Editing a minibinder against a STAS/SEC14 domain-containing protein

The target, a STAS/SEC14 domain-containing protein from Cytophagales: MAVVHKSAALIIHYHAATAVLEAEWLGFVSSEQLRSGLQELLRHGRLRRVRGWIANHKQMRTIRLDDQEWMLEQFIPRVAELPLVRLGLVYSDDPLNRMAIKRVISSGSKMLPCQIEFFSETQQAQQWVGEGATNALPQL

The starting binder, 68 residues long: FEELKKLFEGMSKEERKEQLKKMVAAIRKKAGSDEEFDVYIKNLKAYLKEAGLTDTAKMLLKVAKAFQ

Predicted starting complex, target first:
Amino acid sequence: MAVVHKSAALIIHYHAATAVLEAEWLGFVSSEQLRSGLQELLRHGRLRRVRGWIANHKQMRTIRLDDQEWMLEQFIPRVAELPLVRLGLVYSDDPLNRMAIKRVISSGSKMLPCQIEFFSETQQAQQWVGEGATNALPQL
Amino acid sequence: FEELKKLFEGMSKEERKEQLKKMVAAIRKKAGSDEEFDVYIKNLKAYLKEAGLTDTAKMLLKVAKAFQ
């Protein structure tokens, strides 16, 4: 995967061969960092017509309640507009992040027309999401 | 939120208080700032209330004051 965005809070990776976008979140992310980072992810998702998305929360701290609500109301509907086949989420080491993400996905998943799975390890999510994106592409 | 219900299931009031003290101490130790600590406490309170553990959520606020 190639790095297409890098900041203190977010590294975005892109794998062109499978059209997979990975968001790697780091630390205790401010509302500005979270919301602008999610908007940048949507920009890359639309620009590249991504078919797979990895939300990597492994090193992420928890997410503010207002930001969880913003994600459900303003972000998830925009993700639903992408031609995603698979969305893989990597669990944070932090239990309060895990609760935050589960809360958002639990409420928002019915809006998402893709397969959604949670993983303990980043490589597992990468393999699963990449498989789904590859299977959706013509092969010769 | 079933995980929170399960964690506190069958606990006495004193057992819940001790569990909350362990959780808050871990949060205080790992939080890099007072702001981060406050966000964690606010989140945990909200999740406890959503799980139907409103008395435990009130107890959390009292416990958290000791760890400011």
């Amino acid at each position: 995967m190639a790095v297409v965005h890098k900041s203190a809070a977010l590294i975005i990776h892109y794998h062109a061969a499978t059209a997979v976008l990975e968001a790697e979140w780091l630390g205790f992310v401010s509302s500005e960092q979270l919301r602008s980072g999610l908007q940048e992810l949507l920009r890359h998702g639309r620009l590249r017509r991504v078919r797979g998305w990895i939300a990597n929360h492994k090193q992420m701290r928890t997410i503010r309640l207002d930001d969880q609500e913003w994600m459900l109301e303003q972000f998830i509907p925009r993700v639903a507009e992408l031609p995603l086949v698979r969305l893989g989420l990597v669990y944070s080491d932090d239990p309060l992040n895990r609760m935050a993400i589960k809360r958002v996905i639990s409420s928002g998943s019915k809006m998402l027309p893709c397969q959604i799975e949670f993983f303990s390890e980043t490589q597992q999510a990468q393999q699963w999401v990449g498989e789904g994106a590859t299977n959706a592409l013509p092969q010769l | 939120f079933e995980e929170l219900k399960k964690l506190f299931e069958g606990m006495s009031k004193e057992e819940r208080k001790e569990q909350l003290k362990k959780m808050v101490a871990a949060i205080r130790k790992k939080a890099g700032s007072d702001e981060e600590f406050d966000v964690y406490i606010k989140n945990l309170k909200a999740y406890l209330k959503e799980a139907g553990l409103t008395d435990t959520a009130k107890m959390l606020l009292k416990v958290a004051k000791a760890f400011q």

The target site combines loop residues (Phe28, Arg61, Thr62, Ile63, Arg64 and Asp94) with helical ones (Leu65, Gln68, Leu96, Met99, Ala100 and Arg103), and the binder meets it mainly through its third helix. All structures and outcomes here are computed, with no affinity measured. Each round makes one edit to the best binder so far, called the reference.

1. Problem: Binder Glu36, in the third helix, lies against target Phe28 and forms a salt bridge with target Arg61. What does E36R do? Solution: It gives a poorer predicted binder and is dropped. Arg36 still reaches Phe28 but puts a positive charge beside Arg61, and binder Tyr40 and Lys42 lose contacts. Trading attraction for repulsion is the likely cost.

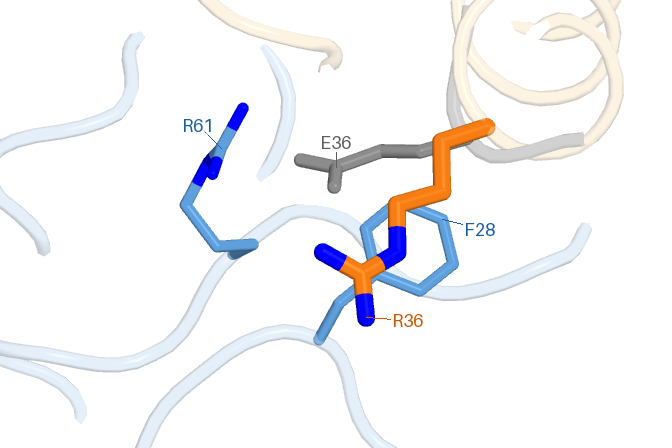
E36R near target Phe28 and Arg61, with the old side chain in gray, the new one in orange and target residues in blue. These views use one predicted model apiece and draw its polar contacts as dashes; the text goes by what most predictions agree on, which may be fewer bonds.

2. Problem: Binder Leu4, in the first helix, rests against target Met99. How does the larger, aromatic side chain of L4Y fare? Solution: Predicted binding is about the same, so leucine stays. Tyr4 also rests against Met99, suggesting that either side chain offers enough nonpolar surface for the methionine.

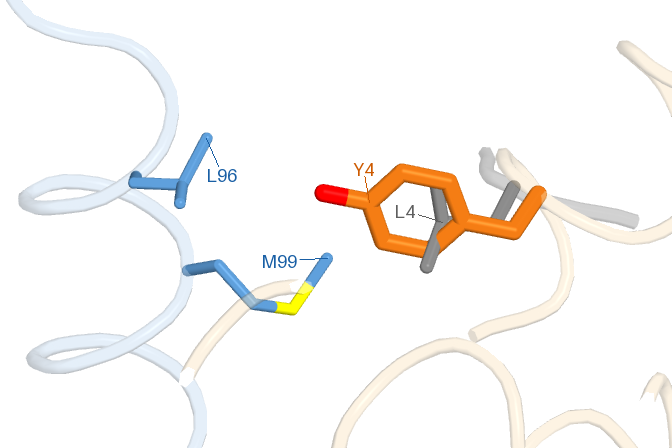
L4Y with target Leu96 and Met99.

3. Problem: Binder Tyr47, in the third helix, hydrogen-bonds to target Gln68 and sits against target Leu96, Met99 and Arg103. What follows from Y47H? Solution: The variant is a poorer predicted binder, and tyrosine is retained. His47 keeps Met99 and Arg103 but loses Leu96 and Gln68. Its smaller, more polar ring probably covers this largely hydrophobic patch less well.

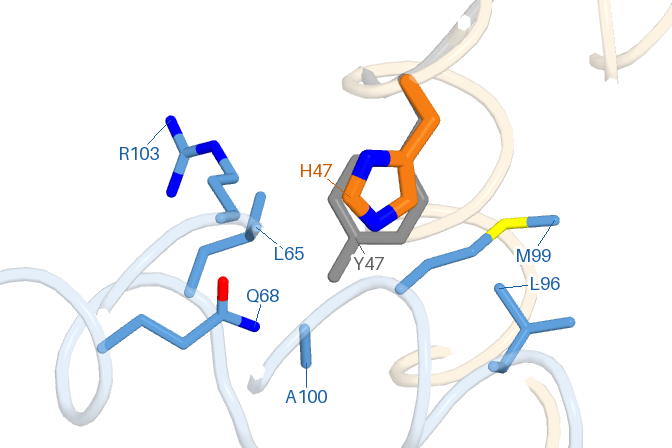
Y47H among target Leu65, Gln68, Leu96, Met99, Ala100 and Arg103.

4. Problem: Binder Ala26, in the second helix, has no lasting contact with the target. What happens with A26S? Solution: The result is a better predicted binder and becomes the reference. Ser26 also stays clear of the target, but binder Tyr47 now reaches target Leu65, and binder Lys30 no longer holds its charge close to target Arg61. A small shift in how the binder sits may be responsible, though the contacts give no direct explanation.

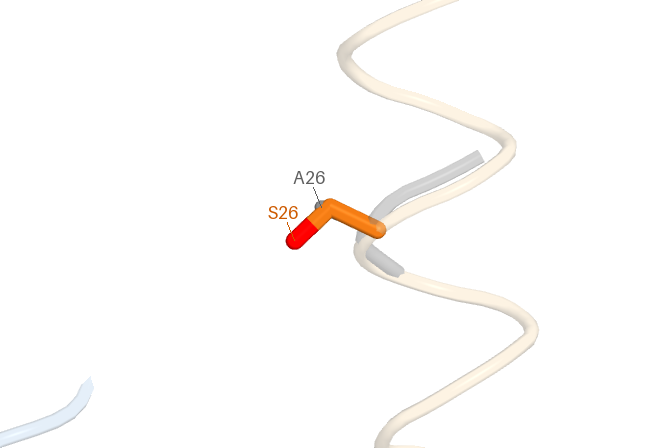
A26S, with no target residue near enough to draw.

5. Problem: Binder Leu53 lies in a loop and makes no consistent target contact. Does L53F change anything? Solution: The prediction is essentially unchanged, and the edit is set aside. Phe53 does not engage the target either, so its ring presumably adds nothing to the interface. Binder Phe1 loses a contact it has with target Met99 in the reference, at no evident cost.

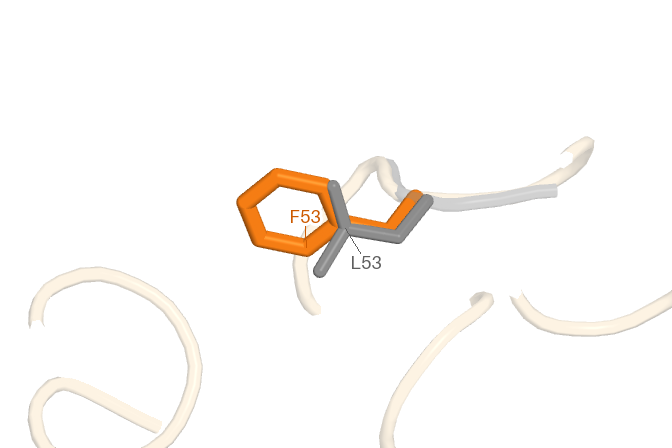
L53F, with no target residue within drawing range.

6. Problem: Binder Lys42, in the third helix, leans on target Leu65. How does K42L compare? Solution: It is an equivalent predicted binder, so lysine remains. Leu42 only grazes Leu65, and binder Tyr47 loses its contact there. Pairing leucines sounds attractive, but the shorter, branched side chain seems to lack the reach to bury much surface.

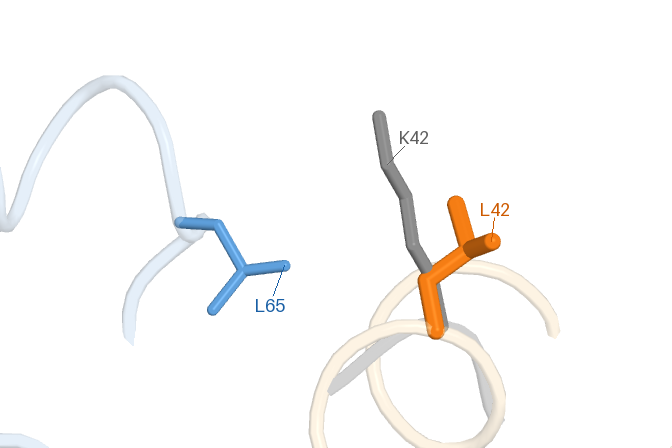
K42L beside target Leu65.

7. Problem: Binder Tyr47 now touches target Leu65, Leu96, Met99 and Arg103 and hydrogen-bonds to target Gln68. What is the effect of Y47W? Solution: This is a much poorer predicted binder, and the reference stands. Trp47 gains target Ala100 but gives up Leu65 and Gln68, while binder Phe1, Tyr40 and Lys42 also lose contacts. The double ring may be too bulky to settle here without disturbing the surrounding fit.

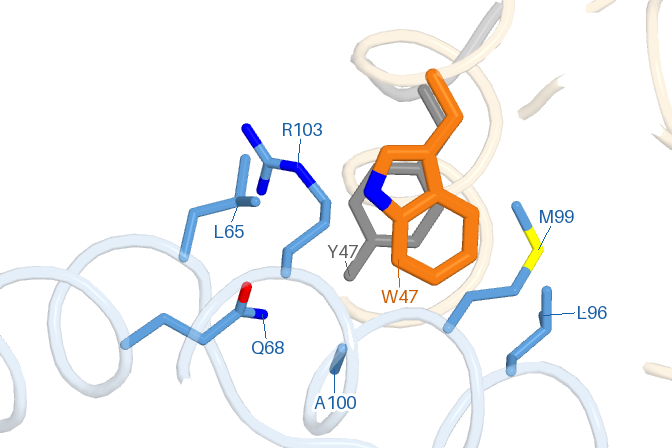
Y47W with target Leu65, Gln68, Leu96, Met99, Ala100 and Arg103.

8. Problem: Binder Glu36 still touches target Phe28 and pairs with target Arg61. Where does E36K lead? Solution: It leads to a far poorer predicted binder and is discarded. Lys36 keeps Phe28 but, like arginine, brings positive charge close to Arg61. A new salt bridge between binder Lys30 and target Asp94 does not compensate. The lost charge pairing at position 36 is again the probable cause.

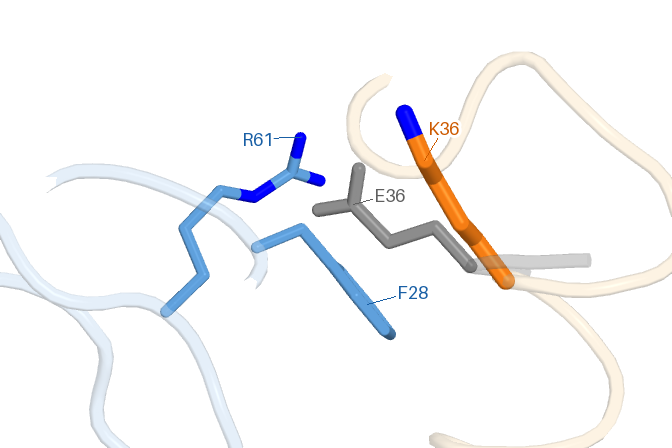
E36K next to target Phe28 and Arg61.

9. Problem: Binder Glu50, late in the third helix, forms a salt bridge with target Arg103. What comes of E50Y? Solution: The edit makes a much poorer predicted binder, so glutamate stays. Tyr50 lies against Arg103 without a charge to pair with it, and binder Tyr47 loses touch with both Arg103 and target Leu65. Aromatic rings can interact well with arginine, but this one appears to be a poor substitute for the acid.

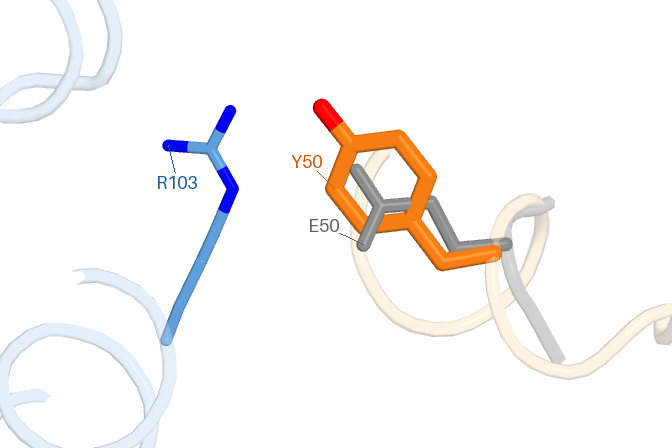
E50Y beside target Arg103.

10. Problem: Binder Phe1, at the start of the chain, contacts target Met99 and Arg103. How does F1M turn out? Solution: It is a better predicted binder and becomes the reference, carrying A26S with it. Met1 only brushes Met99 and no longer rests on Arg103, so added contact cannot explain the gain. A flexible side chain may simply be easier to accommodate at this edge than a rigid ring.

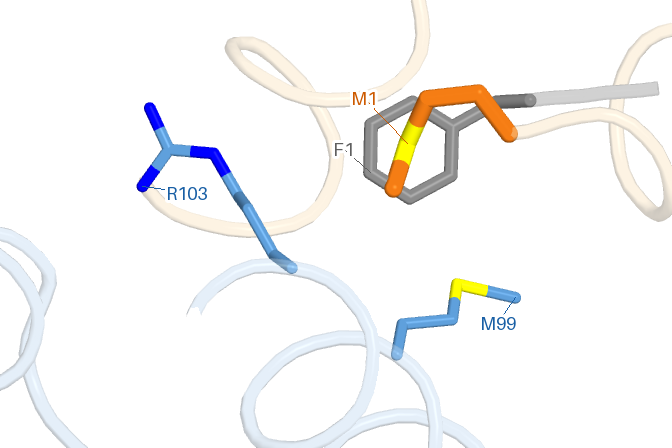
F1M with target Met99 and Arg103.

11. Problem: In the reference, binder Glu35 of the third helix touches target Phe28 and forms a salt bridge with target Arg64. What does E35M do? Solution: Predicted binding holds about level, and the edit is not kept. Met35 loses Phe28 and has only a glancing contact with Arg64. The salt bridge apparently contributes little, perhaps because water competes for these charges.

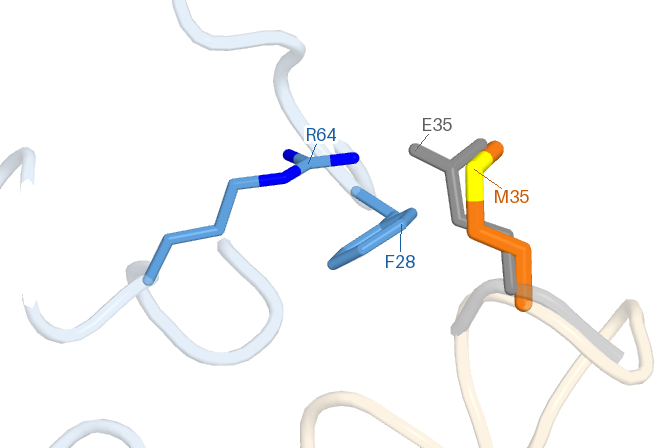
E35M near target Phe28 and Arg64.

12. Problem: Binder Ala31, in the loop after the second helix, just skims target Arg61. What happens with A31L? Solution: A far poorer predicted binder results, and alanine is retained. Leu31 gets no more contact with Arg61, while binder Tyr40 loses its hold on that arginine and its hydrogen bond to the backbone of target Thr62. The extra bulk may distort the loop or crowd its neighbors, though the cause is uncertain.

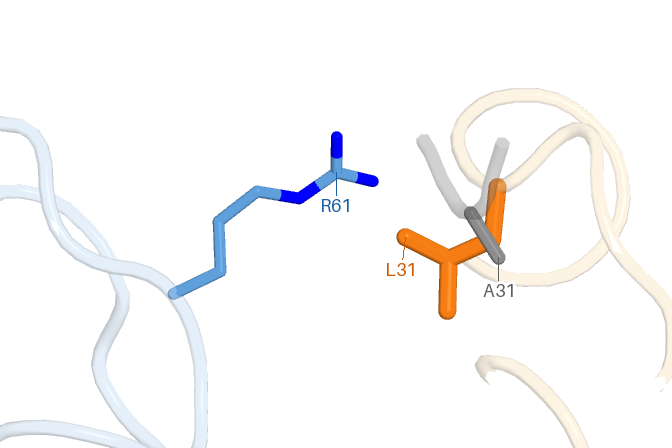
A31L beside target Arg61.

13. Problem: Binder Tyr47 sits against target Leu65, Leu96, Met99 and Arg103, with a hydrogen bond to target Gln68. How does Y47F, which removes the hydroxyl, fare? Solution: It is a comparable predicted binder, leaving the reference in place. Phe47 loses Gln68 and Leu65, keeps the others and adds target Ala100. Tryptophan makes the same exchange with a much worse outcome, so the size and character of the ring probably matter more than the hydrogen bond.

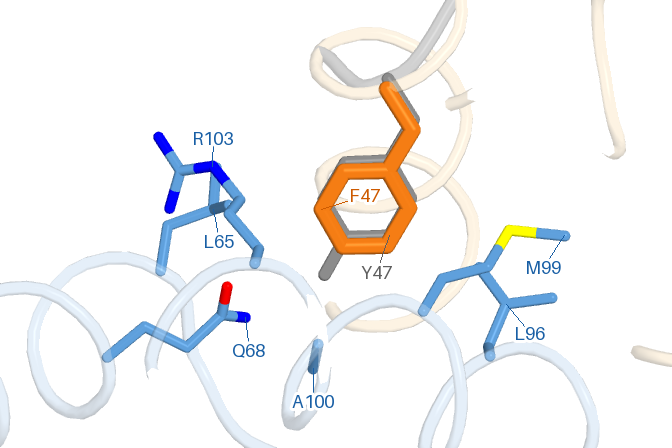
Y47F amid target Leu65, Gln68, Leu96, Met99, Ala100 and Arg103.

14. Problem: Binder Glu36 contacts target Phe28 and is salt-bridged to target Arg61. E36D keeps the charge on a shorter side chain; what is the result? Solution: It is a much poorer predicted binder and is dropped. Asp36 touches Phe28 but makes no bridge to Arg61. Binder Glu35 also loses its bridge, and binder Tyr40 its hydrogen bonds to Arg61 and the target Thr62 backbone. The acid evidently needs glutamate's length to reach its partner.

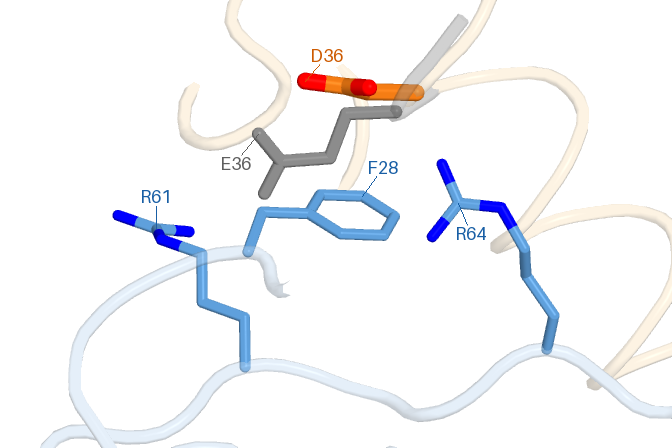
E36D with target Phe28, Arg61 and Arg64.

15. Problem: Binder Tyr40, in the third helix, touches target Arg61, Thr62, Asp94 and Leu96, hydrogen-bonding to Arg61, Asp94 and the Thr62 backbone. What does Y40S do? Solution: The prediction hardly moves, and tyrosine stays. Ser40 only grazes Thr62 and Leu96, but binder Ile27 now meets Leu96, and binder Glu36 lies against Arg61, though also near the like charge of Asp94. Neighbors may make up for the missing ring. This also suggests that lost Tyr40 contacts alone do not explain the earlier setbacks.

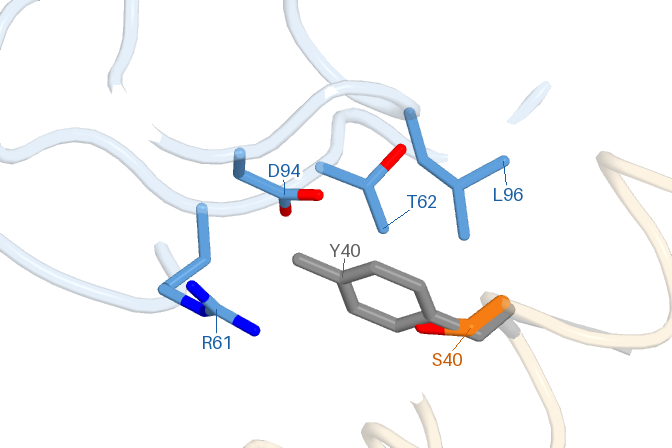
Y40S with target Arg61, Thr62, Asp94 and Leu96.

16. Problem: Binder Glu35 rests by target Phe28 and pairs with target Arg64. What follows when E35R reverses its charge? Solution: The variant is neither a better nor a poorer predicted binder and is not adopted. Arg35 makes only faint contact with Arg64. Together with the methionine result, this implies a tolerant position, where a long side chain can perhaps turn toward solvent.

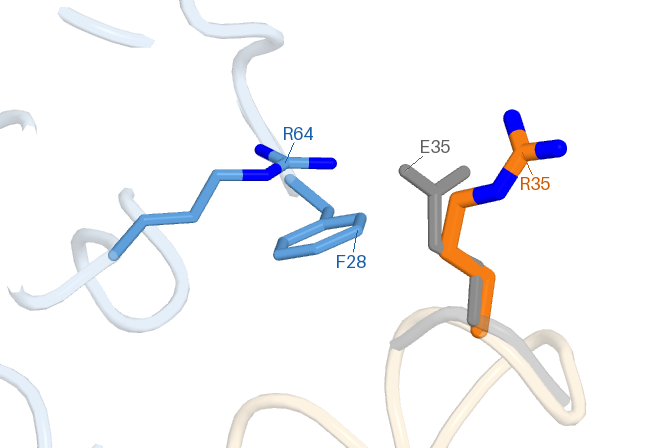
E35R near target Phe28 and Arg64.

17. Problem: Binder Leu4 lies against target Met99. How does L4K compare? Solution: Lysine makes a poorer predicted binder, so leucine remains. Lys4 scarcely reaches Met99. Since tyrosine preserves both the contact and the predicted binding, this spot probably needs a substantial nonpolar surface, which a charged, flexible side chain supplies poorly.

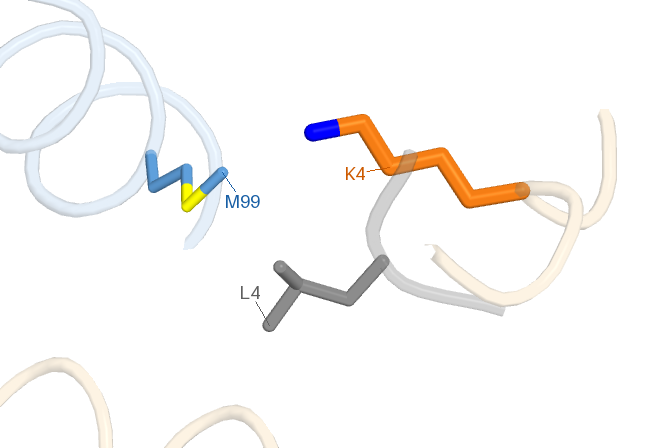
L4K by target Met99, with the old binder laid onto the new pose.

18. Problem: Binder Lys30, in the second helix, now has only a marginal contact with target Arg61. What is the effect of K30H? Solution: Predicted binding stays much as it is, and the reference is unchanged. His30 is equally marginal to Arg61. Removing a positive charge near an arginine might help elsewhere, but here there seems to be little repulsion left to relieve.

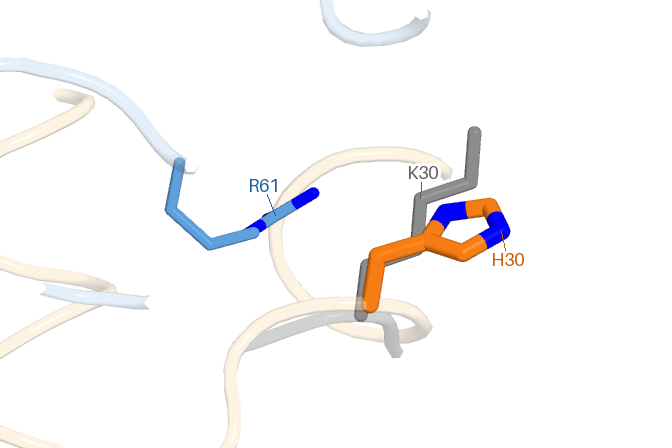
K30H beside target Arg61.

19. Problem: Binder Glu36 meets target Phe28 and bridges to target Arg61. What comes of the small, neutral side chain in E36S? Solution: It yields a poorer predicted binder and is discarded. Ser36 keeps Phe28 but cannot form the salt bridge, and a new backbone hydrogen bond between binder Lys30 and Arg61 does not make up for it. Every replacement at position 36 loses this bridge and fares worse, which points to the bridge itself as important.

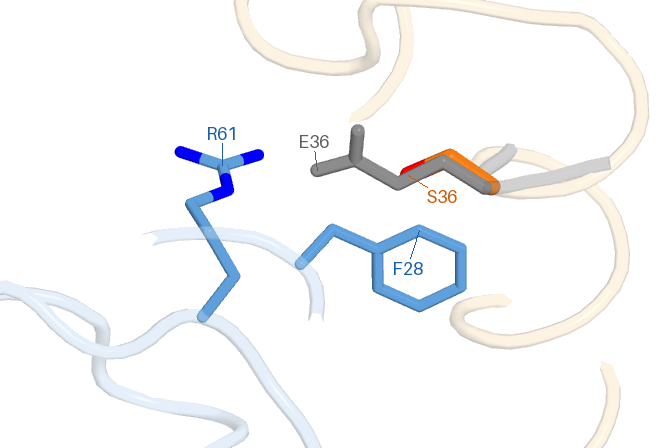
E36S next to target Phe28 and Arg61.

The best design carries A26S and F1M. It is a far better predicted binder than the starting design, and its interface is modelled with confidence.

Its sequence: MEELKKLFEGMSKEERKEQLKKMVASIRKKAGSDEEFDVYIKNLKAYLKEAGLTDTAKMLLKVAKAFQ

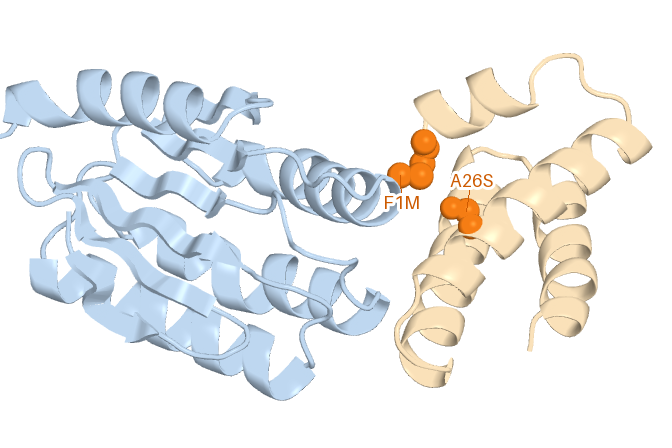
The final complex, with the target in pale blue, the binder in pale orange and the side chains that differ from the start as orange spheres.

What does this target want from a binder? The predictions favor a helix that presents glutamate at position 36 to target Arg61 and at position 50 to target Arg103. Between them, they favor tyrosine or phenylalanine at position 47, over target Leu96 and Met99, with leucine or tyrosine at position 4 also covering Met99. Alanine is preferred to leucine at position 31. Serine at 26 and methionine at 1 are favored too, although neither forms a firm target contact.

Binder Val39, Asn43 and Ala46 also line the interface but are untested. Positions 30, 35, 40, 42 and 53 tolerate the replacements tried, even where a salt bridge or hydrogen bonds disappear. The predictions argue against a positive, shortened or neutral side chain at 36, tyrosine at 50, histidine or tryptophan at 47, lysine at 4 and added bulk at 31.